Student: Which surface does the binder cover on this target, the BFD-like [2Fe-2S] binding protein from Heliophilum fasciatum?

Tutor: A patch of helices and neighboring loops, where hydrophobic side chains mix with polar groups. Every structure and outcome here is a computer prediction, and none is a measurement.

Student: The target sequence is: MAGNRTICATHDVDYLSIRKAMCAGARTTEELIKMAGVCAACDGCKTELDGILASVCGCKKVSLQAVVDAVNNGANTVEKVSEITGAGTGDGCGKCKVLIRNIIELGR

The starting nanobody, our first parent sequence, is: EVQLVESGGGQVETGGSLRLSCQASGSISSFSLMAWFRQRPGKEREFVATIIIEYDTTTYGSSVKGRFTISRDNAKSTVYLQMNSLKPEDTAVYYCYAVRNGRASWGQGTQVTVSS

Folding the sequences together gives this model.
């Protein structure tokens, strides 16, 4: 699931755009509407948005909560988070590392 | 607060195997992750293995990859560390680690000693 795909067909918003919004701090559907422009109402959004928001790395199937918990309990670098959780170790996962950095900075 | 109780440590010869257990209070299905760390003599505590509970995704430290396996049994509220092909440098106190509701808990540790 590392490749790009359309998520919101209504507004033609793709997976990478949603990840970019999360790398800028989006954590809720309302924030994705505002920051990525998803409609939140089409079949793609209803099917996919909750799962995307709940994960950091689709390649390695790492939950956002696991990364947030590792960060809030002492994993203060991308390298430590990746070692403990596996996040950001997949091929082509550049956005995963940026998202991890954002989580470290925000604590969320 | 989560209570974690490790067991299964002991002394074993090089090349041998041990299985560590970590029993958690309450259901582990609510944990975000569970992990094993170890502290070798004279060293800082270091990462050994993690399991991401929602997905069963496992991750290992480079020095143990291929030799150790983390697994779980939800019915027993237990996480295991199967340690094969043990080496003297695996001698350490092994700690169970778990996070529930954003709060980390550590076990008291169990000693593993690998003799030549």
């Amino acid at each position: 699931m590392a490749g790009n795909r359309t998520i919101c067909a209504t507004h033609d918003v793709d997976y990478l755009s949603i990840r970019k919004a999360m790398c800028a701090g989006a954590r809720t559907t309302e924030e994705l509407i505002k920051m990525a422009g998803v409609c939140a109402a089409c079949d793609g959004c209803k099917t996919e948005l909750d799962g995307i928001l709940a994960s950091v790395c689709g390649c390695k199937k790492v939950s956002l909560q696991a990364v947030v918990d590792a960060v809030n309990n002492g994993a203060n670098t991308v390298e430590k988070v990746s070692e403990i959780t596996g996040a950001g170790t997949g091929d082509g996962c550049g956005k995963c590392k940026v998202l991890i950095r954002n989580i470290i900075e925000l604590g969320r | 607060e989560v209570q974690l109780v490790e067991s299964g440590g002991g002394q074993v010869e090089t090349g041998g195997s041990l299985r560590l257990s970590c029993q958690a209070s309450g259901s582990i299905s609510s944990f975000s992750l569970m992990a094993w760390f170890r502290q070798r003599p004279g060293k800082e505590r270091e990462f050994v293995a993690t399991i991401i509970i929602e997905y069963d995704t496992t991750t290992y430290g480079s020095s143990v990859k291929g030799r150790f396996t983390i697994s779980r049994d939800n019915a027993k509220s237990t996480v295991y560390l199967q340690m094969n092909s043990l080496k003297p440098e695996d001698t350490a106190v092994y700690y169970c680690y778990a996070v529930r509701n954003g709060r980390a808990s550590w076990g008291q540790g169990t000693q593993v000693t690998v003799s030549s």

Numbering each chain sequentially, without an antibody scheme, how do they meet?

Tutor: The binder's CDR1 lies against target Q65, A66 and D69. CDR2 covers target K60 to S63, A66, I84 and T85, framework F47 rests on target E83 and I84, and CDR3 reaches target D69 and N73.

Student: What happens with the binder mutations I52M in CDR2 and A104N in CDR3?

Tutor: The modelled interaction gets weaker, so the parent sequence stays. Binder I52 rests on target A66 and T85, while A104 touches target N73 and hydrogen-bonds to it through the backbone. The mutant cannot be placed reliably, leaving its contacts and each mutation's share unknown.

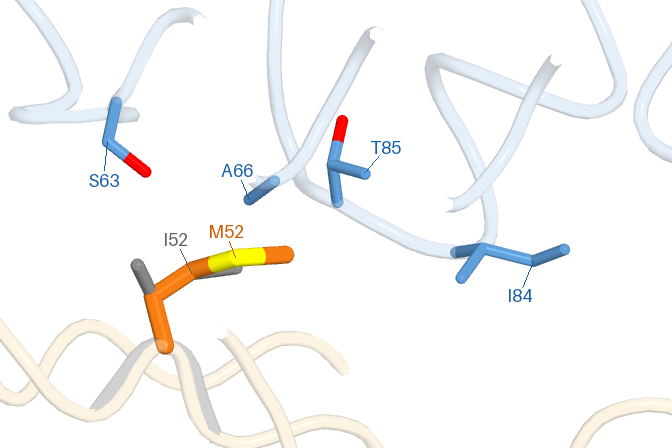
I52M laid onto the parent's pose near target A66 and T85, with the old side chain gray, the new one orange and target residues blue. Throughout, dashed lines are the polar contacts of just the one model drawn; some don't hold up in repeat predictions, and the text doesn't count them.

Student: And I52L together with Y97F in CDR3?

Tutor: Predicted binding is about the same, and the parent stays. Leucine keeps target A66 and T85 and adds V62, while either ring at 97 only grazes target N73. Binder T59 gains a hydrogen bond to the target's E83 backbone, but S32, L33 and Y55 each lose some packing. Gains and losses may cancel.

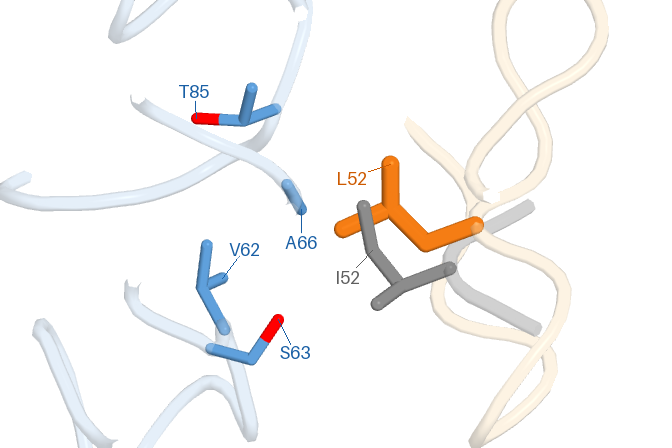
I52L beside target V62, A66 and T85.

Student: What does T59N in CDR2 do?

Tutor: This mutant is expected to be a stronger binder, and it becomes the parent sequence. Threonine only skims target S82 to G86. Asparagine hydrogen-bonds to the E83 backbone and settles against G86, probably because its amide reaches farther than threonine's hydroxyl.

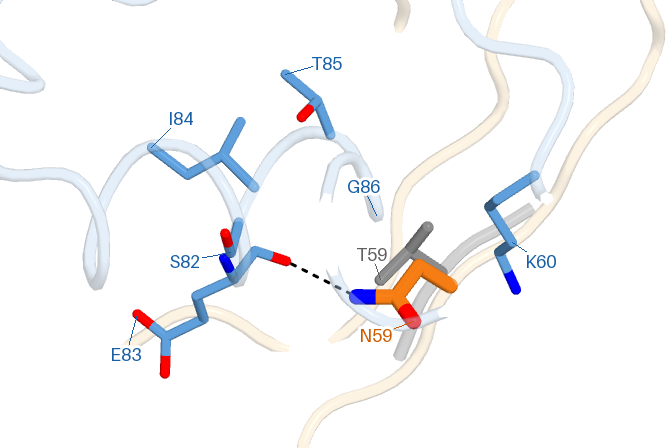
T59N with target E83, G86 and their neighbors.

Student: How about G102L and R103T, both in CDR3?

Tutor: The modelled interaction holds steady, so neither is kept. Leucine retains glycine's backbone hydrogen bond to target N73, adds one to D69 and leans on N72. Position 103 hardly meets the target either way. Binder L33 and Y97 also gain contact with target I84, yet the additions bring no clear benefit.

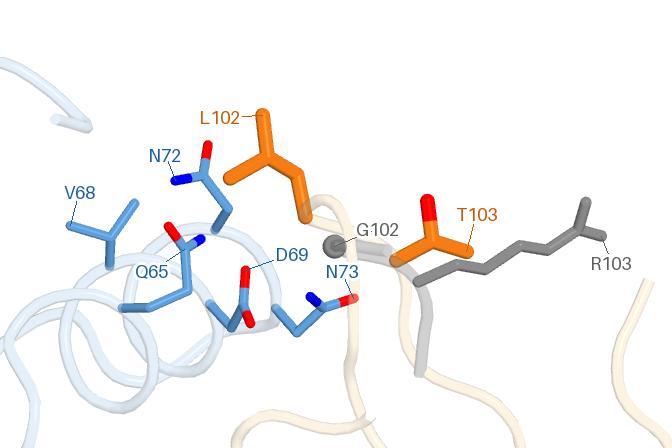
G102L and R103T near target D69, N72 and N73.

Student: And G102Y with R103Y?

Tutor: Expected binding stays level, and the parent is unchanged. Binder Y102 lies against target N72 but loses the backbone bond to N73, while Y103 remains peripheral. New packing of binder L33 and Y97 on target I84, and V99 on N73, may compensate.

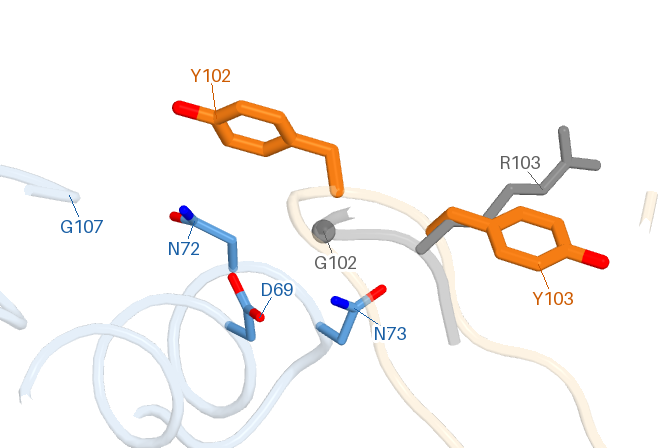
G102Y and R103Y near target D69, N72 and N73.

Student: What about T50S in CDR2 with G102L?

Tutor: The modelled interaction gets stronger, and both mutations join T59N in the parent. Serine keeps the hydrogen bond to the target's I84 backbone but gives up threonine's packing there. Binder L33 gains I84 and T85, while I52 loses A66. L102 again touches target N72 and bonds through its backbone to D69 and N73.

Student: Does serine deserve the credit?

Tutor: Dropping a methyl group may make room around target I84, but neither mutation appears alone, so the gain belongs to the pair.

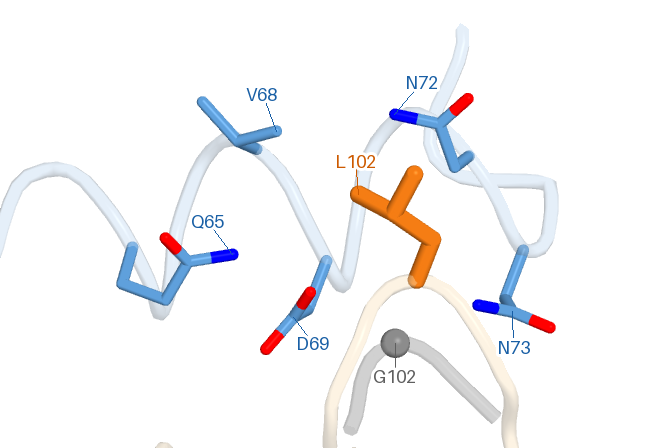
G102L against target D69, N72 and N73.

Student: What does Y97I do?

Tutor: It makes the modelled interaction much weaker and is dropped. Binder Y97 only brushes target N73, so its direct contacts don't explain this, and the mutant has no dependable placement. Since phenylalanine is tolerated alongside I52L, an aromatic ring may help support CDR3.

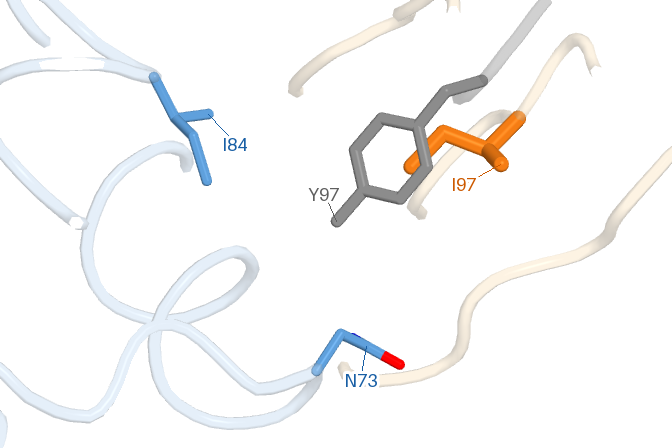
Y97I near target N73 and I84.

Student: And N59L?

Tutor: A much weaker binder is expected, so N59 stays. Leucine touches target E83 and I84, but its side chain cannot hydrogen-bond, and both the E83 backbone bond and the G86 contact go. Binder L33 loses target A66 and I84, and F37 loses I84. With the two side chains so similar in size, polarity seems to matter here.

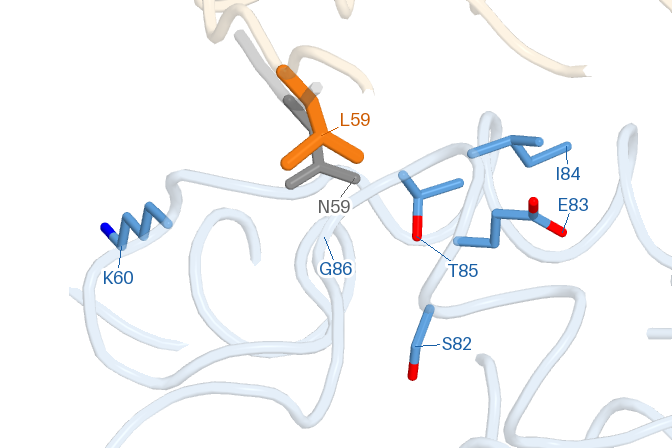
N59L beside target E83, I84 and G86.

Student: How does Y97R with A104V fare?

Tutor: Predicted binding falls sharply, and the parent stands. Both binder positions lie near target N73, Y97 loosely and A104 closely, but no trustworthy arrangement emerges for the mutant. Replacing the ring with a charge could be responsible, as could branching at 104.

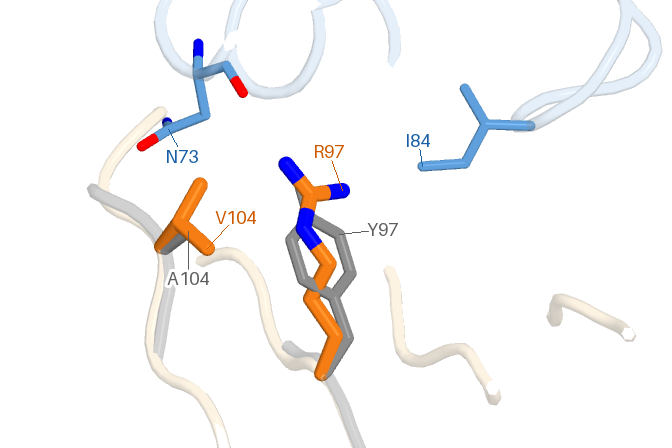
Y97R and A104V laid onto the parent's pose near target N73 and I84.

Student: What about N59T with A104D?

Tutor: The modelled interaction becomes far weaker, and we keep the parent. The mutations remove the amide that bonds to target E83 and put a charge beside target N73, though the new contacts are uncertain. Earlier designs accommodate T59, which casts suspicion on aspartate without proving it.

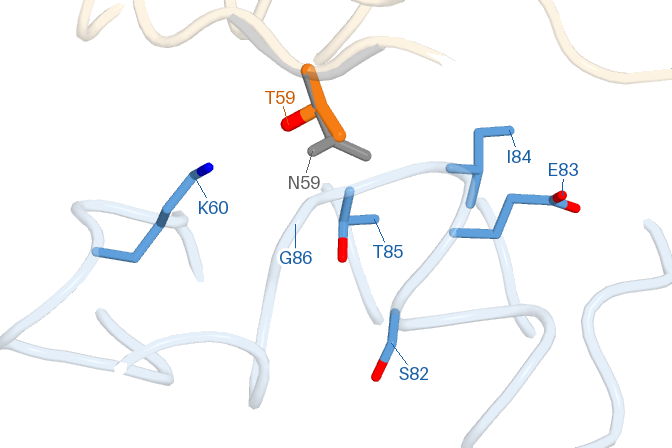
N59T laid onto the parent's pose near target E83 and G86.

Student: And I52L with R103K?

Tutor: This mutant is expected to bind much more weakly and is set aside. Leucine keeps target T85 and adds V62, while lysine, like arginine, scarcely reaches N73. Binder T57 and N59 gain bonds to the target's K60 and T85 backbone, but L33 loses A66 and T85, and Y55 loses V62. Those losses might matter, although I52L with Y97F also sheds packing without a penalty, so the cause is unclear.

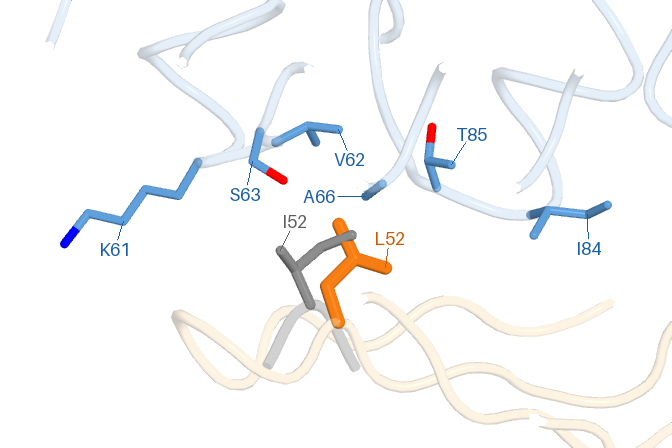
I52L near target V62, A66 and T85.

Student: What happens with S32L in CDR1?

Tutor: The modelled interaction weakens greatly, so S32 remains. Serine fits against target Q65 and A66 and hydrogen-bonds to D69. The mutant's position is unresolved, but leucine plausibly crowds this spot and offers the carboxylate no hydroxyl partner.

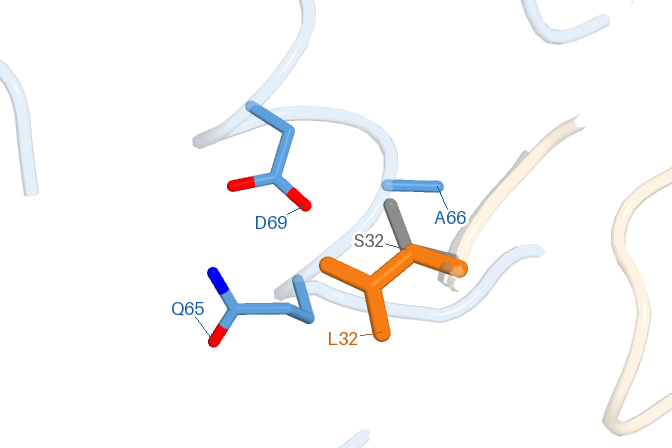
S32L laid onto the parent's pose beside target Q65, A66 and D69.

Student: And L102Y?

Tutor: Expected binding is essentially unchanged, and L102 stays. Tyrosine preserves the backbone bonds to target D69 and N73 and the contact with N72, and adds V68. Bonds made by the backbone need no particular side chain, which may be why both residues fit.

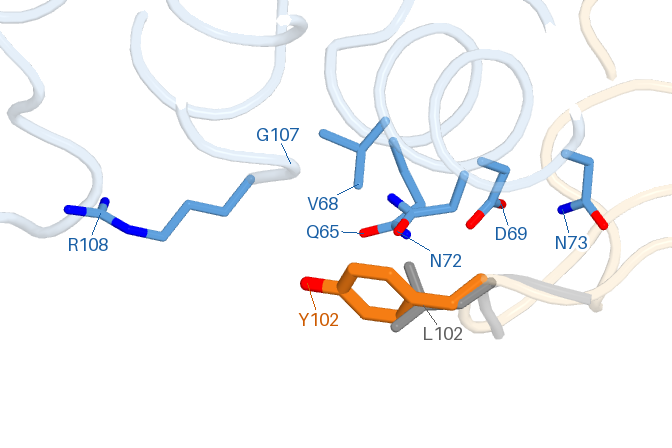
L102Y beside target V68, D69, N72 and N73.

Student: What does V99F in CDR3 do?

Tutor: The modelled interaction gets much stronger, and F99 enters the parent sequence. Valine rests only on target D69. Phenylalanine keeps that contact and extends to A70, N73 and I84. Its ring probably fills the space between the target's helices, burying hydrophobic surface that valine cannot reach.

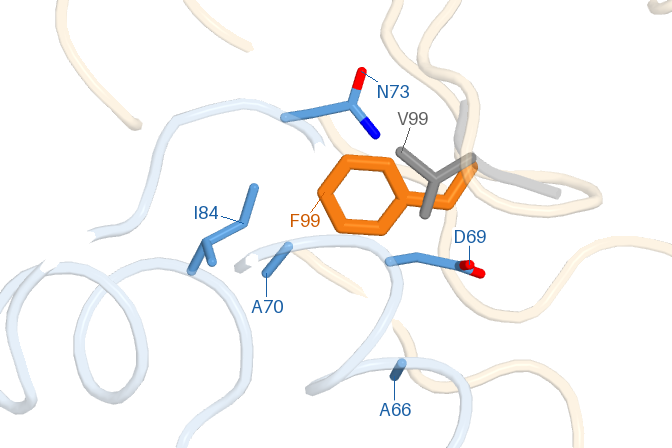
V99F among target D69, A70, N73 and I84.

Student: How about E54I in CDR2?

Tutor: It makes no real difference to predicted binding, so E54 stays. Both side chains make only glancing contact with target S63. Exchanging a charge for a hydrophobic group probably matters little this close to the rim.

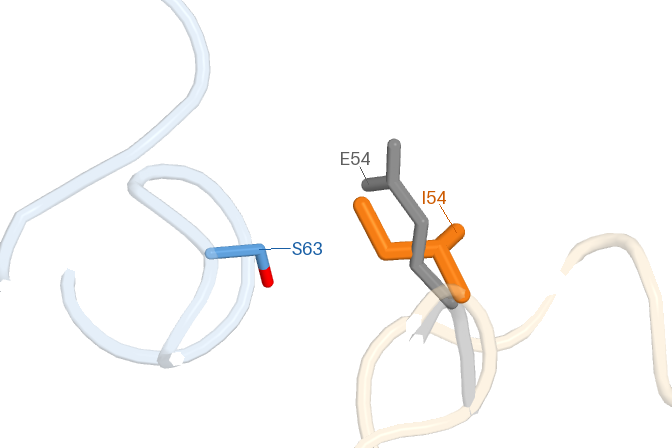
E54I near target S63.

Student: And next door, Y55I?

Tutor: The mutant is expected to be a far weaker binder and is not carried forward. Binder Y55 spreads across target K61, V62 and S63. No reliable complex is predicted with isoleucine, whose compact, branched shape presumably cannot cover that loop as a flat ring does.

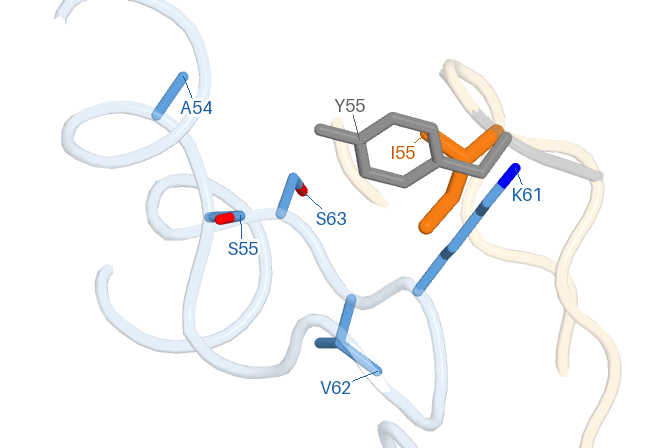
Y55I laid onto the parent's pose near target K61, V62 and S63.

Student: What about I52T?

Tutor: The modelled interaction gets much weaker, so I52 is retained. Isoleucine sits against target T85, whereas threonine only skirts it and nearby K61, V62 and A66. Binder N59 gains a bond to the target's S82 backbone, but that apparently cannot offset a smaller, more polar residue at 52.

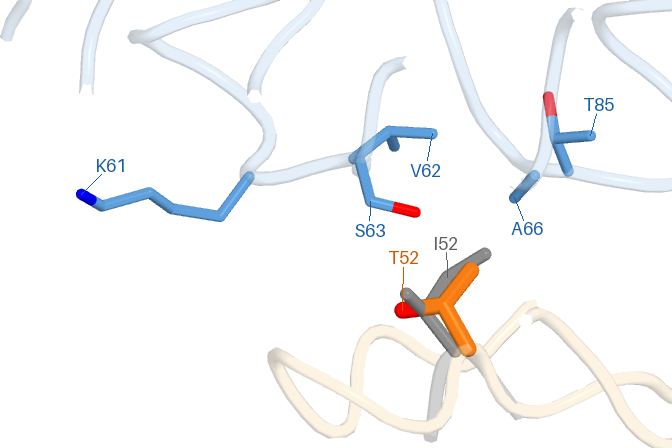
I52T near target K61, V62, A66 and T85.

Student: And N59H with A104Y?

Tutor: A weaker binder is expected, and the parent stays. Histidine keeps target E83 and G86, adds a bond to the S82 backbone and touches T85. Tyrosine still contacts target N73 but loses alanine's backbone bond to it. That loss may outweigh the gains, though the two effects cannot be separated.

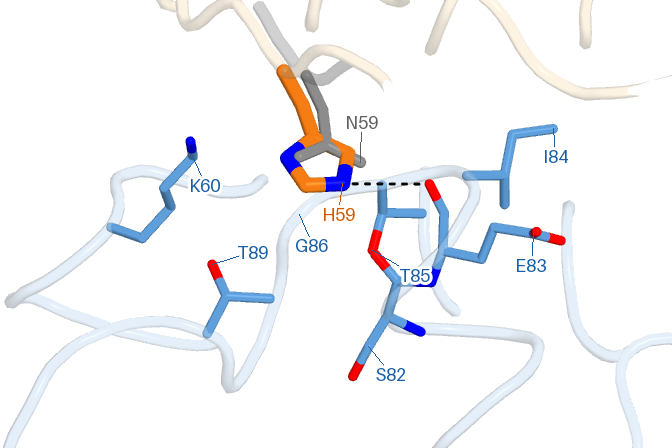
N59H with target S82, E83, T85 and G86.

Student: What happens with L33W in CDR1 and L102R?

Tutor: Predicted binding is much weaker, and neither mutation is kept. Binder L33 nestles against target I84 and T85, while L102 lies along D69, N72 and N73. The mutant cannot be positioned with any certainty. Tryptophan may be too large for its site, but arginine could also contribute.

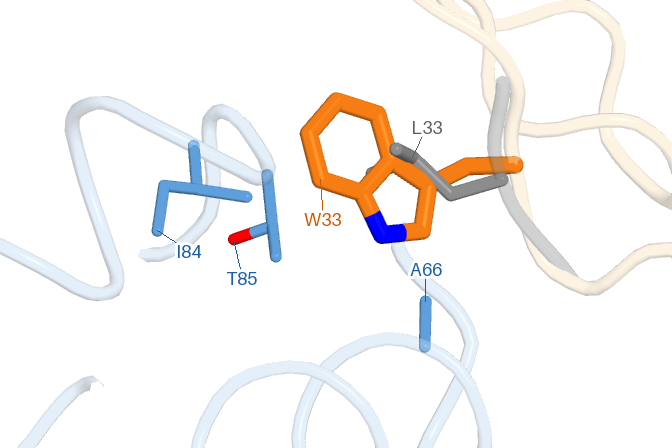
L33W laid onto the parent's pose near target A66, I84 and T85.

Student: Which design is best overall?

Tutor: The one carrying T50S, T59N, V99F and G102L. It has a confidently predicted interface and is expected to be a far stronger binder than the start.

Its sequence is: EVQLVESGGGQVETGGSLRLSCQASGSISSFSLMAWFRQRPGKEREFVASIIIEYDTTNYGSSVKGRFTISRDNAKSTVYLQMNSLKPEDTAVYYCYAFRNLRASWGQGTQVTVSS

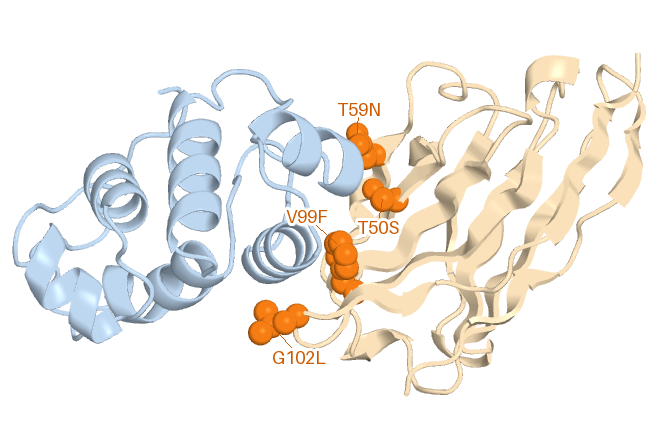
The whole final complex, with the target pale blue, the binder pale orange and side chains that differ from the start as orange spheres.

Student: So what does this target want from a binder?

Tutor: The predictions favor hydrophobic cover around target I84, supplied by binder L33, F37, F47, Y97 and F99. The clearest gain comes from an aromatic ring at 99 that also reaches target D69, A70 and N73. They also favor a ring at binder 55 across target K61 to S63, and isoleucine at 52 against T85.

Around that packing, they favor modest polar side chains: binder S32 for target D69, S50 for the I84 backbone and N59 for the E83 backbone. The CDR3 backbone at 102 and 104 bonds to target N73, with leucine or tyrosine both suiting 102. Binder 54 appears tolerant.

They argue against leucine at 32 or 59, threonine at 52, and isoleucine in place of the rings at 55 or 97. Alanine is the cautious choice at 104, since every mutant replacing it is predicted to be weaker, although each also carries another mutation.